Researcher: The target is a bacterial DUF5655 domain-containing protein, and the binder is an antibody Fv, numbered sequentially along each chain.

Target sequence: MELILEEESISANSMKNCHKIMLDIFGDDVRLVKYWGPVQMNVFYLEYHYSPCDYKIILECERGFIVIKVQNTDGDVFRPSMLFPEAKHFHYAAVEKDVLQLTELTRKAIKENLIIFEPA

Starting Fv: VH: QVQLQQSGADLVRPGASVKLSCTASGFSITDESVHWVKQRPEQGLEWIGRILGGLGSAKYAPKFQDKATLTADTSSNTAYLQLSSLTSEDTAVYYCGRLSNVNSWGQGTTLTVSS VL: DIVMTQSQKLMSTSVGDRVSITCKASQIIRKYLAWYQQKPGQSPKPLIYLASRRNTGVPDRFTGSGSGTDFTLTINNVQSDDLADYFCLQNYGLHRTFGAGTKLELK

Predicted structure:
């Protein structure tokens, strides 16, 4: 699925950048399967299928702040903030370094087998 | 509340096929896998496989790869286990369930394969 | 596949005792281990997830411990209602596997 946004805006550019970083970091391991937004106050949602393990990787933006969630096939969840101190601060969708950091920590947790999934 | 309601007991002849059902409530089989488990009398539990309705693909234990077929109907929130070429070794109770960290099991379906 | 070994098939105990049931994985599974209780004619009942966390409604006399390959379910102050089969399940790999079970009975 391609990300197709009709309007140019700060929110739309942030959403496009988040998507580009997800593809850059995860490569062919992820594909976009669902998205929603952007809407007022910089709110959007990007959902990816991570094919090696059939995880959902979900990037949500609420009022410009992003959270990444990994969900396994049983519906249990992981967020980088559960494991990494540097993920416990607010991360901004408009700040490329923030999106990179959160995405890289997510990939690290997966590839290094560090995830402990919690009930949703 | 989460519940899994399984189809009733079945008596079948060797060589036949059977399709067992498992209807979930309180969660969506699109988003959470349904697992299937076999238990023969006075024996342990064997994991057959799981299906995630949103992906439409199943994973199987090697022992069951040529015996079992898992399907899902997300519109009715129902998972199915089909067993083929039945033999007496297929006589068992079959459970469906969520095998997540917080899980629940159906009541089981007794299958008897007898001449 | 990951083999789960419960070396004790049958354990005899008395009410009030402390009993430990073990489960060993053929490879490191970290904390991805669950314990179940099953009584005759019933579906398995979840007891422990993530090696040490009790499921809702499970009495605190049931405790789980271990990480890596060696896991233990401990039942303190055994009650007659605790007489059942107990088995472990790993959910680390793509394929789930169960231990063969341990039957707990009265002396």
């Amino acid at each position: 699925m391609e990300l197709i946004l009709e309007e140019e805006s700060i929110s739309a550019n942030s959403m496009k950048n988040c998507h580009k970083i997800m593809l850059d970091i995860f490569g062919d391991d992820v594909r976009l399967v669902k998205y929603w937004g952007p809407v007022q106050m910089n709110v959007f949602y990007l959902e990816y299928h991570y094919s090696p393990c059939d995880y959902k990787i979900i990037l949500e933006c609420e009022r410009g702040f992003i959270v990444i969630k990994v969900q396994n096939t049983d519906g249990d969840v992981f967020r980088p903030s559960m494991l990494f101190p540097e993920a416990k601060h607010f991360h901004y969708a408009a700040v490329e370094k923030d999106v990179l950091q959160l995405t890289e920590l997510t990939r690290k947790a997966i590839k290094e087998n560090l995830i402990i999934f919690e009930p949703a | 509340q989460v519940q899994l309601q399984q189809s009733g007991a079945d008596l079948v002849r060797p060589g036949a096929s059977v399709k067992l059902s498992c209807t979930a409530s309180g969660f969506s089989i699109t988003d959470e896998s349904v697992h299937w488990v076999k238990q023969r009398p006075e024996q342990g539990l064997e994991w057959i496989g799981r299906i995630l309705g949103g992906l439409g693909s199943a994973k199987y234990a090697p022992k069951f790869q040529d015996k079992a077929t898992l399907t899902a109907d997300t519109s009715s929130n129902t998972a199915y286990l089909q067993l083929s070429s039945l033999t007496s070794e297929d006589t068992a109770v079959y459970y469906c369930g969520r095998l997540s960290n917080v899980n629940s099991w159906g009541q089981g379906t007794t299958l008897t394969v007898s001449s | 596949d990951i083999v789960m070994t419960q070396s004790q098939k049958l354990m005899s105990t008395s009410v009030g005792d402390r009993v430990s049931i073990t489960c060993k994985a053929s490879q490191i599974i970290r904390k991805y281990l669950a314990w179940y209780q099953q009584k005759p004619g019933q579906s398995p009942k979840p007891l422990i997830y993530l090696a040490s966390r009790r499921n809702t409604g499970v009495p605190d006399r049931f405790t789980g411990s271990g990480s890596g390959t060696d896991f233990t379910l401990t039942i303190n102050n055994v009650q007659s209602d605790d007489l059942a089969d107990y088995f472990c399940l790993q959910n680390y790999g793509l394929h789930r596997t169960f231990g063969a079970g341990t039957k707990l009975e009265l002396k």

What does the site look like?

Modeller: The heavy chain mainly faces target H49 to K56 and an acidic stretch from T73 to D76. The light chain mainly follows the target's tail, N113 to P119. All structures and binding effects here are computed and would need experimental testing.

Researcher: Take heavy K59→Y with heavy N101→R. K59 grazes target D54, while N101 hydrogen-bonds to target D76 and the F117 backbone and rests against D76 and P119.

Modeller: This mutant is predicted to bind much more weakly and has no reliable pose. Arginine may be too bulky between D76 and P119, though the tyrosine could also contribute. The starting design remains the template.

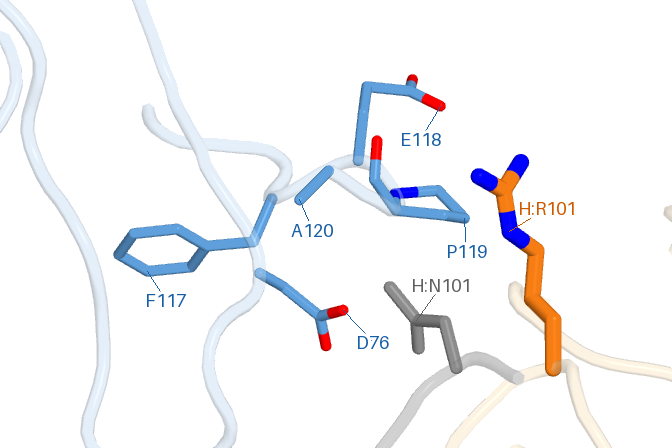
Heavy N101→R overlaid on the template's pose near target D76, F117 and P119, with the old side chain gray, the new one orange and the target blue. Each close-up shows one of several predicted models, with close polar atoms joined by dashes; some don't hold up in repeat predictions, and the text doesn't count them.

Researcher: What about light Y49→N? This framework tyrosine lies against target P119.

Modeller: It is expected to reduce affinity sharply, leaving the pose uncertain. Aromatic rings pack well against proline, and a small amide probably cannot supply that surface.

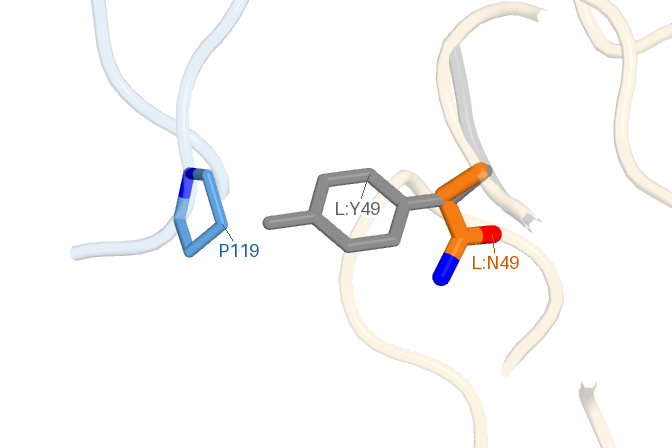
Light Y49→N overlaid on the template's pose beside target P119.

Researcher: And light R30→Y? In CDR-L1, this arginine hydrogen-bonds to the backbone of target N113, L114 and I115 and leans on L114.

Modeller: The substitution is predicted to impair binding severely, and no convincing complex emerges. A rigid ring may fit poorly against this stretch of polar backbone.

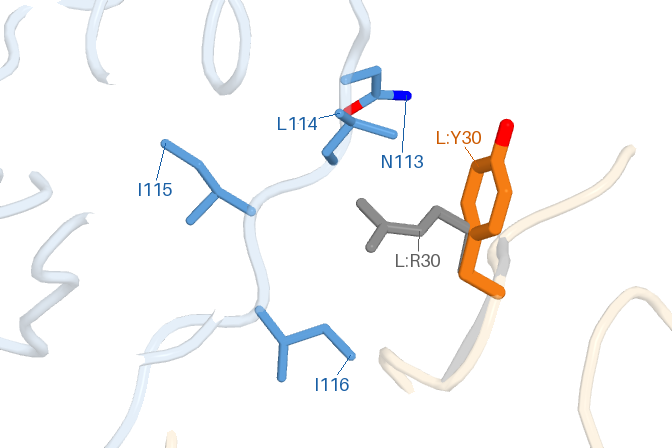
Light R30→Y overlaid on the template's pose along target N113 to I116.

Researcher: Consider heavy S33→I with heavy R50→K. S33 hydrogen-bonds to target T73 through both backbone and side chain. R50 touches T73 and forms a salt bridge with target D54.

Modeller: Much weaker binding is predicted, without a dependable pose. Isoleucine adds bulk and lacks the hydroxyl, while lysine keeps the charge but has less reach. Either could be responsible.

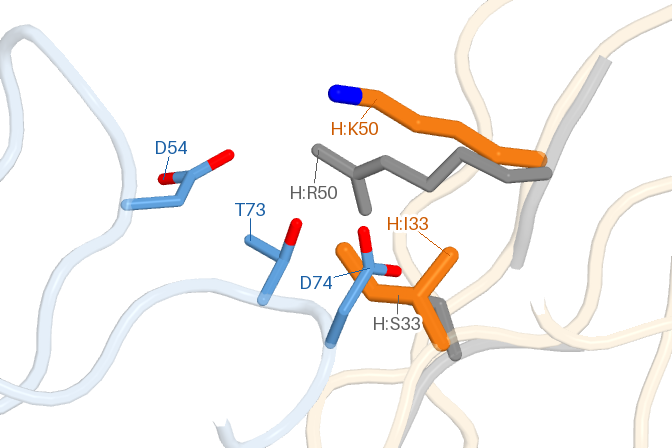
Heavy S33→I and R50→K overlaid on the template's pose near target D54, T73 and D74.

Researcher: How does heavy N101→Q fare with light L94→Q? N101 spans target D76, F117 and P119, whereas L94, in CDR-L3, makes no lasting contact.

Modeller: The pair is predicted to improve binding and becomes the template. Heavy Q101 preserves the asparagine's contacts, and light Q94 adds a hydrogen bond to the backbone of target C53. That bond, impossible for a leucine side chain, is a plausible explanation, but the substitutions are not assessed separately.

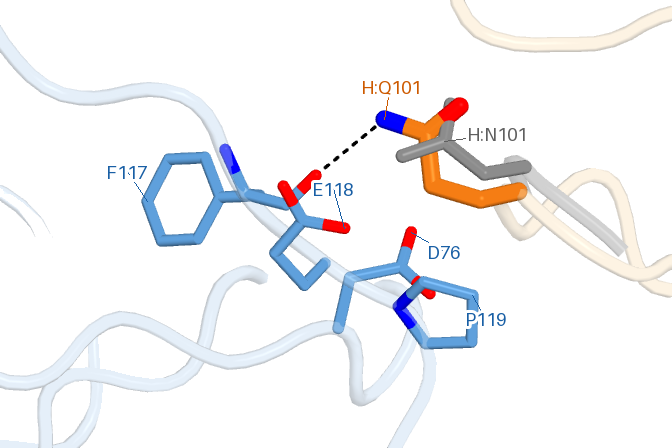
Heavy N101→Q beside target D76, F117, E118 and P119.

Researcher: What happens with light R30→Q? The arginine still bonds to the backbone from target N113 to I115, and now rests on I116.

Modeller: Affinity is expected to fall steeply, and the Fv has no well-defined placement. Glutamine can donate hydrogen bonds, but apparently polarity alone is not enough here.

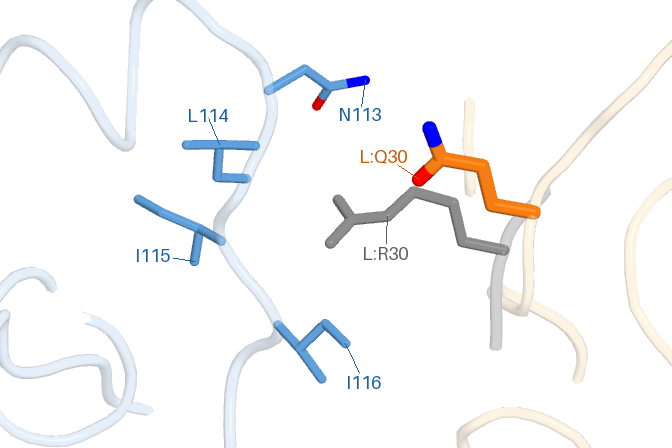
Light R30→Q along target N113 to I116.

Researcher: Suppose heavy E32→R, in CDR-H1, where the glutamate sits against target D74 and G75.

Modeller: This mutant is predicted to bind far more tightly and takes over as the template. R32 keeps that packing and adds a hydrogen bond to the G75 backbone. Light Q94 also gains packing and a hydrogen bond with target D54. Reversing the charge near D74 and D76 probably turns repulsion into attraction, even without a direct salt bridge.

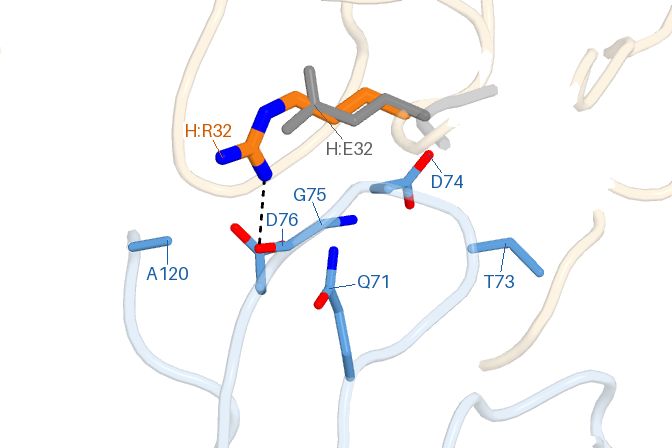
Heavy E32→R near target D74, G75 and D76.

Researcher: Now heavy S100→G with light R30→N. S100, in CDR-H3, packs against target D74, and R30 currently bonds to target N113 and the I115 backbone.

Modeller: Together they are expected to enhance affinity, so both enter the template. Heavy G100 only brushes target D74 and D76, and light N30 hardly reaches N113. Elsewhere, heavy R98 bonds to the D74 backbone, the heavy Q101 backbone regains its bond to D76, and light Y32 settles on target F117. Smaller residues may let their neighbours seat better, though neither substitution can take the credit alone. Light R30 is evidently replaceable in this setting, and the contacts do not explain why asparagine is accepted when glutamine was not.

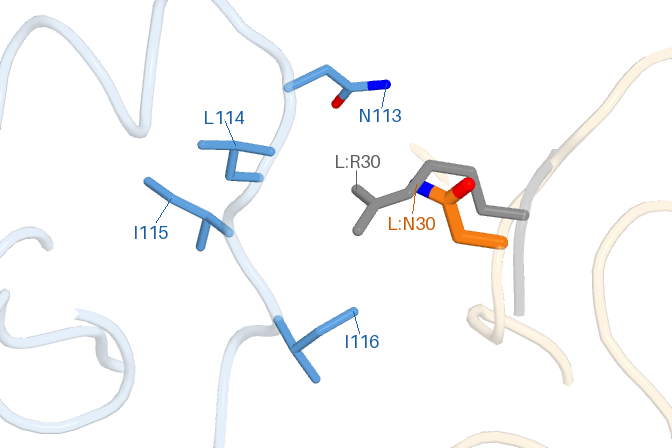
Light R30→N along target N113 to I116.

Researcher: What of light Y92→P? The tyrosine hydrogen-bonds to target N113.

Modeller: It is predicted to impair binding greatly. Proline makes no stable contact, although light Y32 picks up packing with target I116. The lost bond likely matters, and proline may also distort CDR-L3.

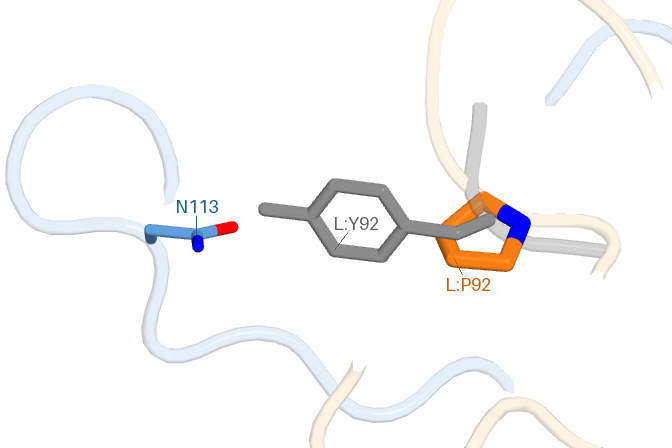
Light Y92→P near target N113.

Researcher: Take heavy S33→L with heavy L99→H. S33 has its two bonds to the target T73 backbone, and L99 just skims target D74.

Modeller: The mutant is predicted to bind far more weakly, with its pose unresolved. A larger hydrophobe at heavy 33 may again crowd T73, but the histidine's part is unknown.

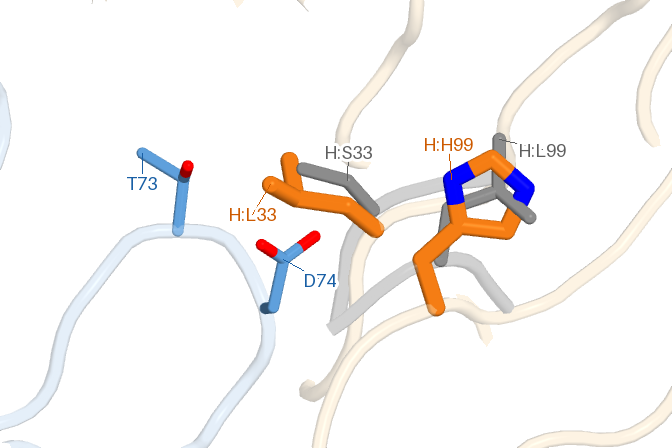
Heavy S33→L and L99→H overlaid on the template's pose near target T73 and D74.

Researcher: And light L50→W, where the CDR-L2 leucine meets target I116?

Modeller: A large drop in affinity is expected. Tryptophan still touches I116, but light Y32 loses its packing on target F117 and light Y92 its bond to N113. The bigger ring probably disturbs the fit along the tail.

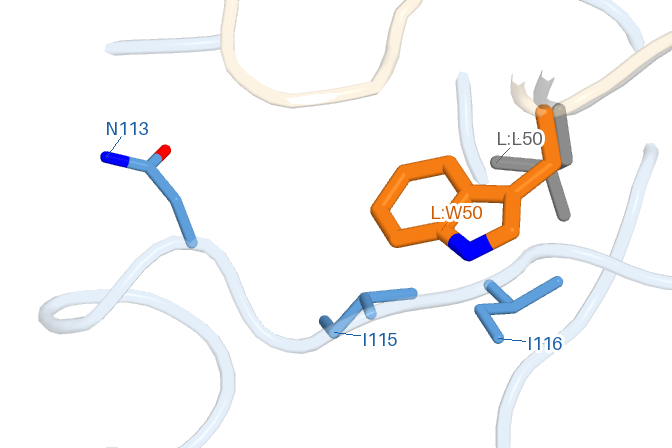
Light L50→W near target N113, I115 and I116, with the template overlaid on the mutant's pose.

Researcher: How about heavy D31→Q with light Y92→Q? D31 forms a salt bridge with target K56, and Y92 bonds to target N113.

Modeller: These are predicted to impair binding heavily. Neither glutamine holds a contact and the Fv shifts, costing heavy L52, L55 and R98 their contacts with target T73, D54 and D74, respectively. Removing anchors on both chains may let it slide, though their shares cannot be separated.

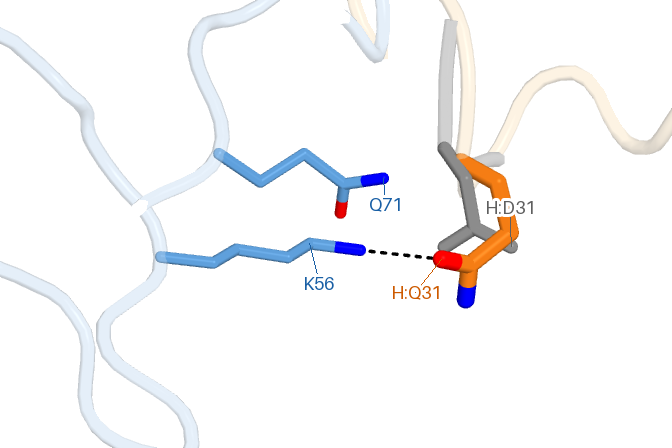
Heavy D31→Q near target K56 and Q71.

Researcher: Consider heavy G100→L with heavy Q101→G. G100 lightly touches target D74 and D76, while Q101 engages target D76, F117 and P119.

Modeller: Binding is predicted to be much weaker, and no trustworthy pose remains. Leucine could crowd the aspartates, and glycine removes the side chain that reaches the tail. Either or both may matter.

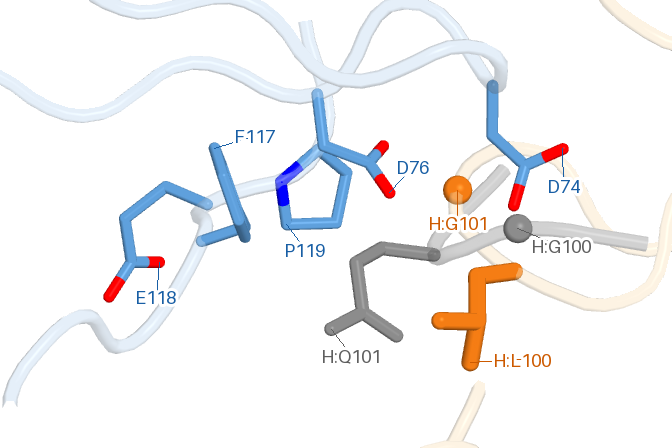
Heavy G100→L and Q101→G near target D74, D76, F117 and P119.

Researcher: What about heavy S33→G with heavy R98→E? S33 bonds to the backbone of target T73, and R98 to that of target D74.

Modeller: The combination is expected to reduce affinity substantially. G33 retains only the backbone-to-backbone bond, and E98 scarcely meets D74. Heavy T30 and R50 gain contacts with target K56 and T73, but heavy R32, heavy L55 and light Y32 lose packing. Another acid near D74 is probably repelled, and the missing hydroxyl may add to the cost.

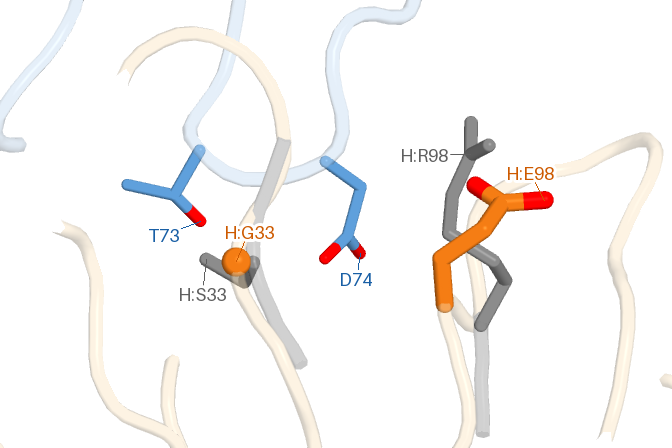
Heavy S33→G and R98→E near target T73 and D74.

Researcher: And heavy R32→S? The arginine lies across target D74 and G75.

Modeller: It is predicted to bind much more weakly, with no credible pose. Since even glutamate supported a pose in earlier templates, this position probably benefits from length for packing as well as positive charge.

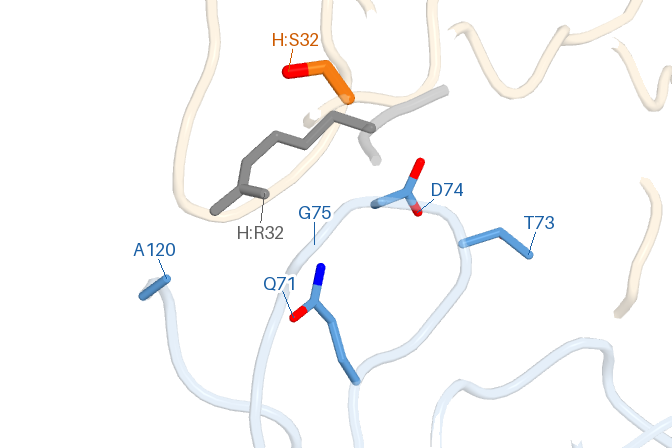
Heavy R32→S overlaid on the template's pose near target T73, D74 and G75.

Researcher: Which design is best overall?

Modeller: The template carrying heavy E32→R, S100→G and N101→Q with light R30→N and L94→Q. It is predicted to bind far more tightly than the starting Fv, with a confidently modelled interface.

Its sequences: VH: QVQLQQSGADLVRPGASVKLSCTASGFSITDRSVHWVKQRPEQGLEWIGRILGGLGSAKYAPKFQDKATLTADTSSNTAYLQLSSLTSEDTAVYYCGRLGQVNSWGQGTTLTVSS VL: DIVMTQSQKLMSTSVGDRVSITCKASQIINKYLAWYQQKPGQSPKPLIYLASRRNTGVPDRFTGSGSGTDFTLTINNVQSDDLADYFCLQNYGQHRTFGAGTKLELK

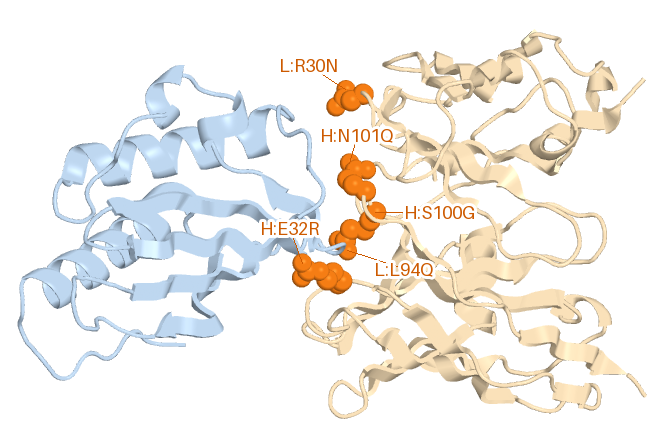
The whole final complex, with the target pale blue, the binder pale orange and side chains that differ from the start as orange spheres.

Researcher: So what does this target want from a binder?

Modeller: Around target T73 to D76, the predictions favor positive charge and hydrogen-bond donors: heavy R32, H35 and R98, and light R96. Heavy 33 appears to suit a small hydroxyl, heavy 100 a small residue, and heavy 101 an amide reaching the F117 backbone. Nearby, heavy D31 complements target K56, heavy R50 and light Q94 engage D54, and heavy L52 and L55 provide packing.

Along the tail, they favor well-sized packing partners: light Y49 on target P119, light L50 on I116 and light Y32 on F117. Light Y92 supplies a hydrogen bond to N113, and light R53 pairs with E118.

They argue against acids near target D74, a short side chain at heavy 32, tryptophan at light 50, tyrosine or glutamine at light 30, and losing the tyrosines at light 49 and 92. Bulk at heavy 33, 100 or 101 also looks unfavorable, though that evidence comes only from paired substitutions.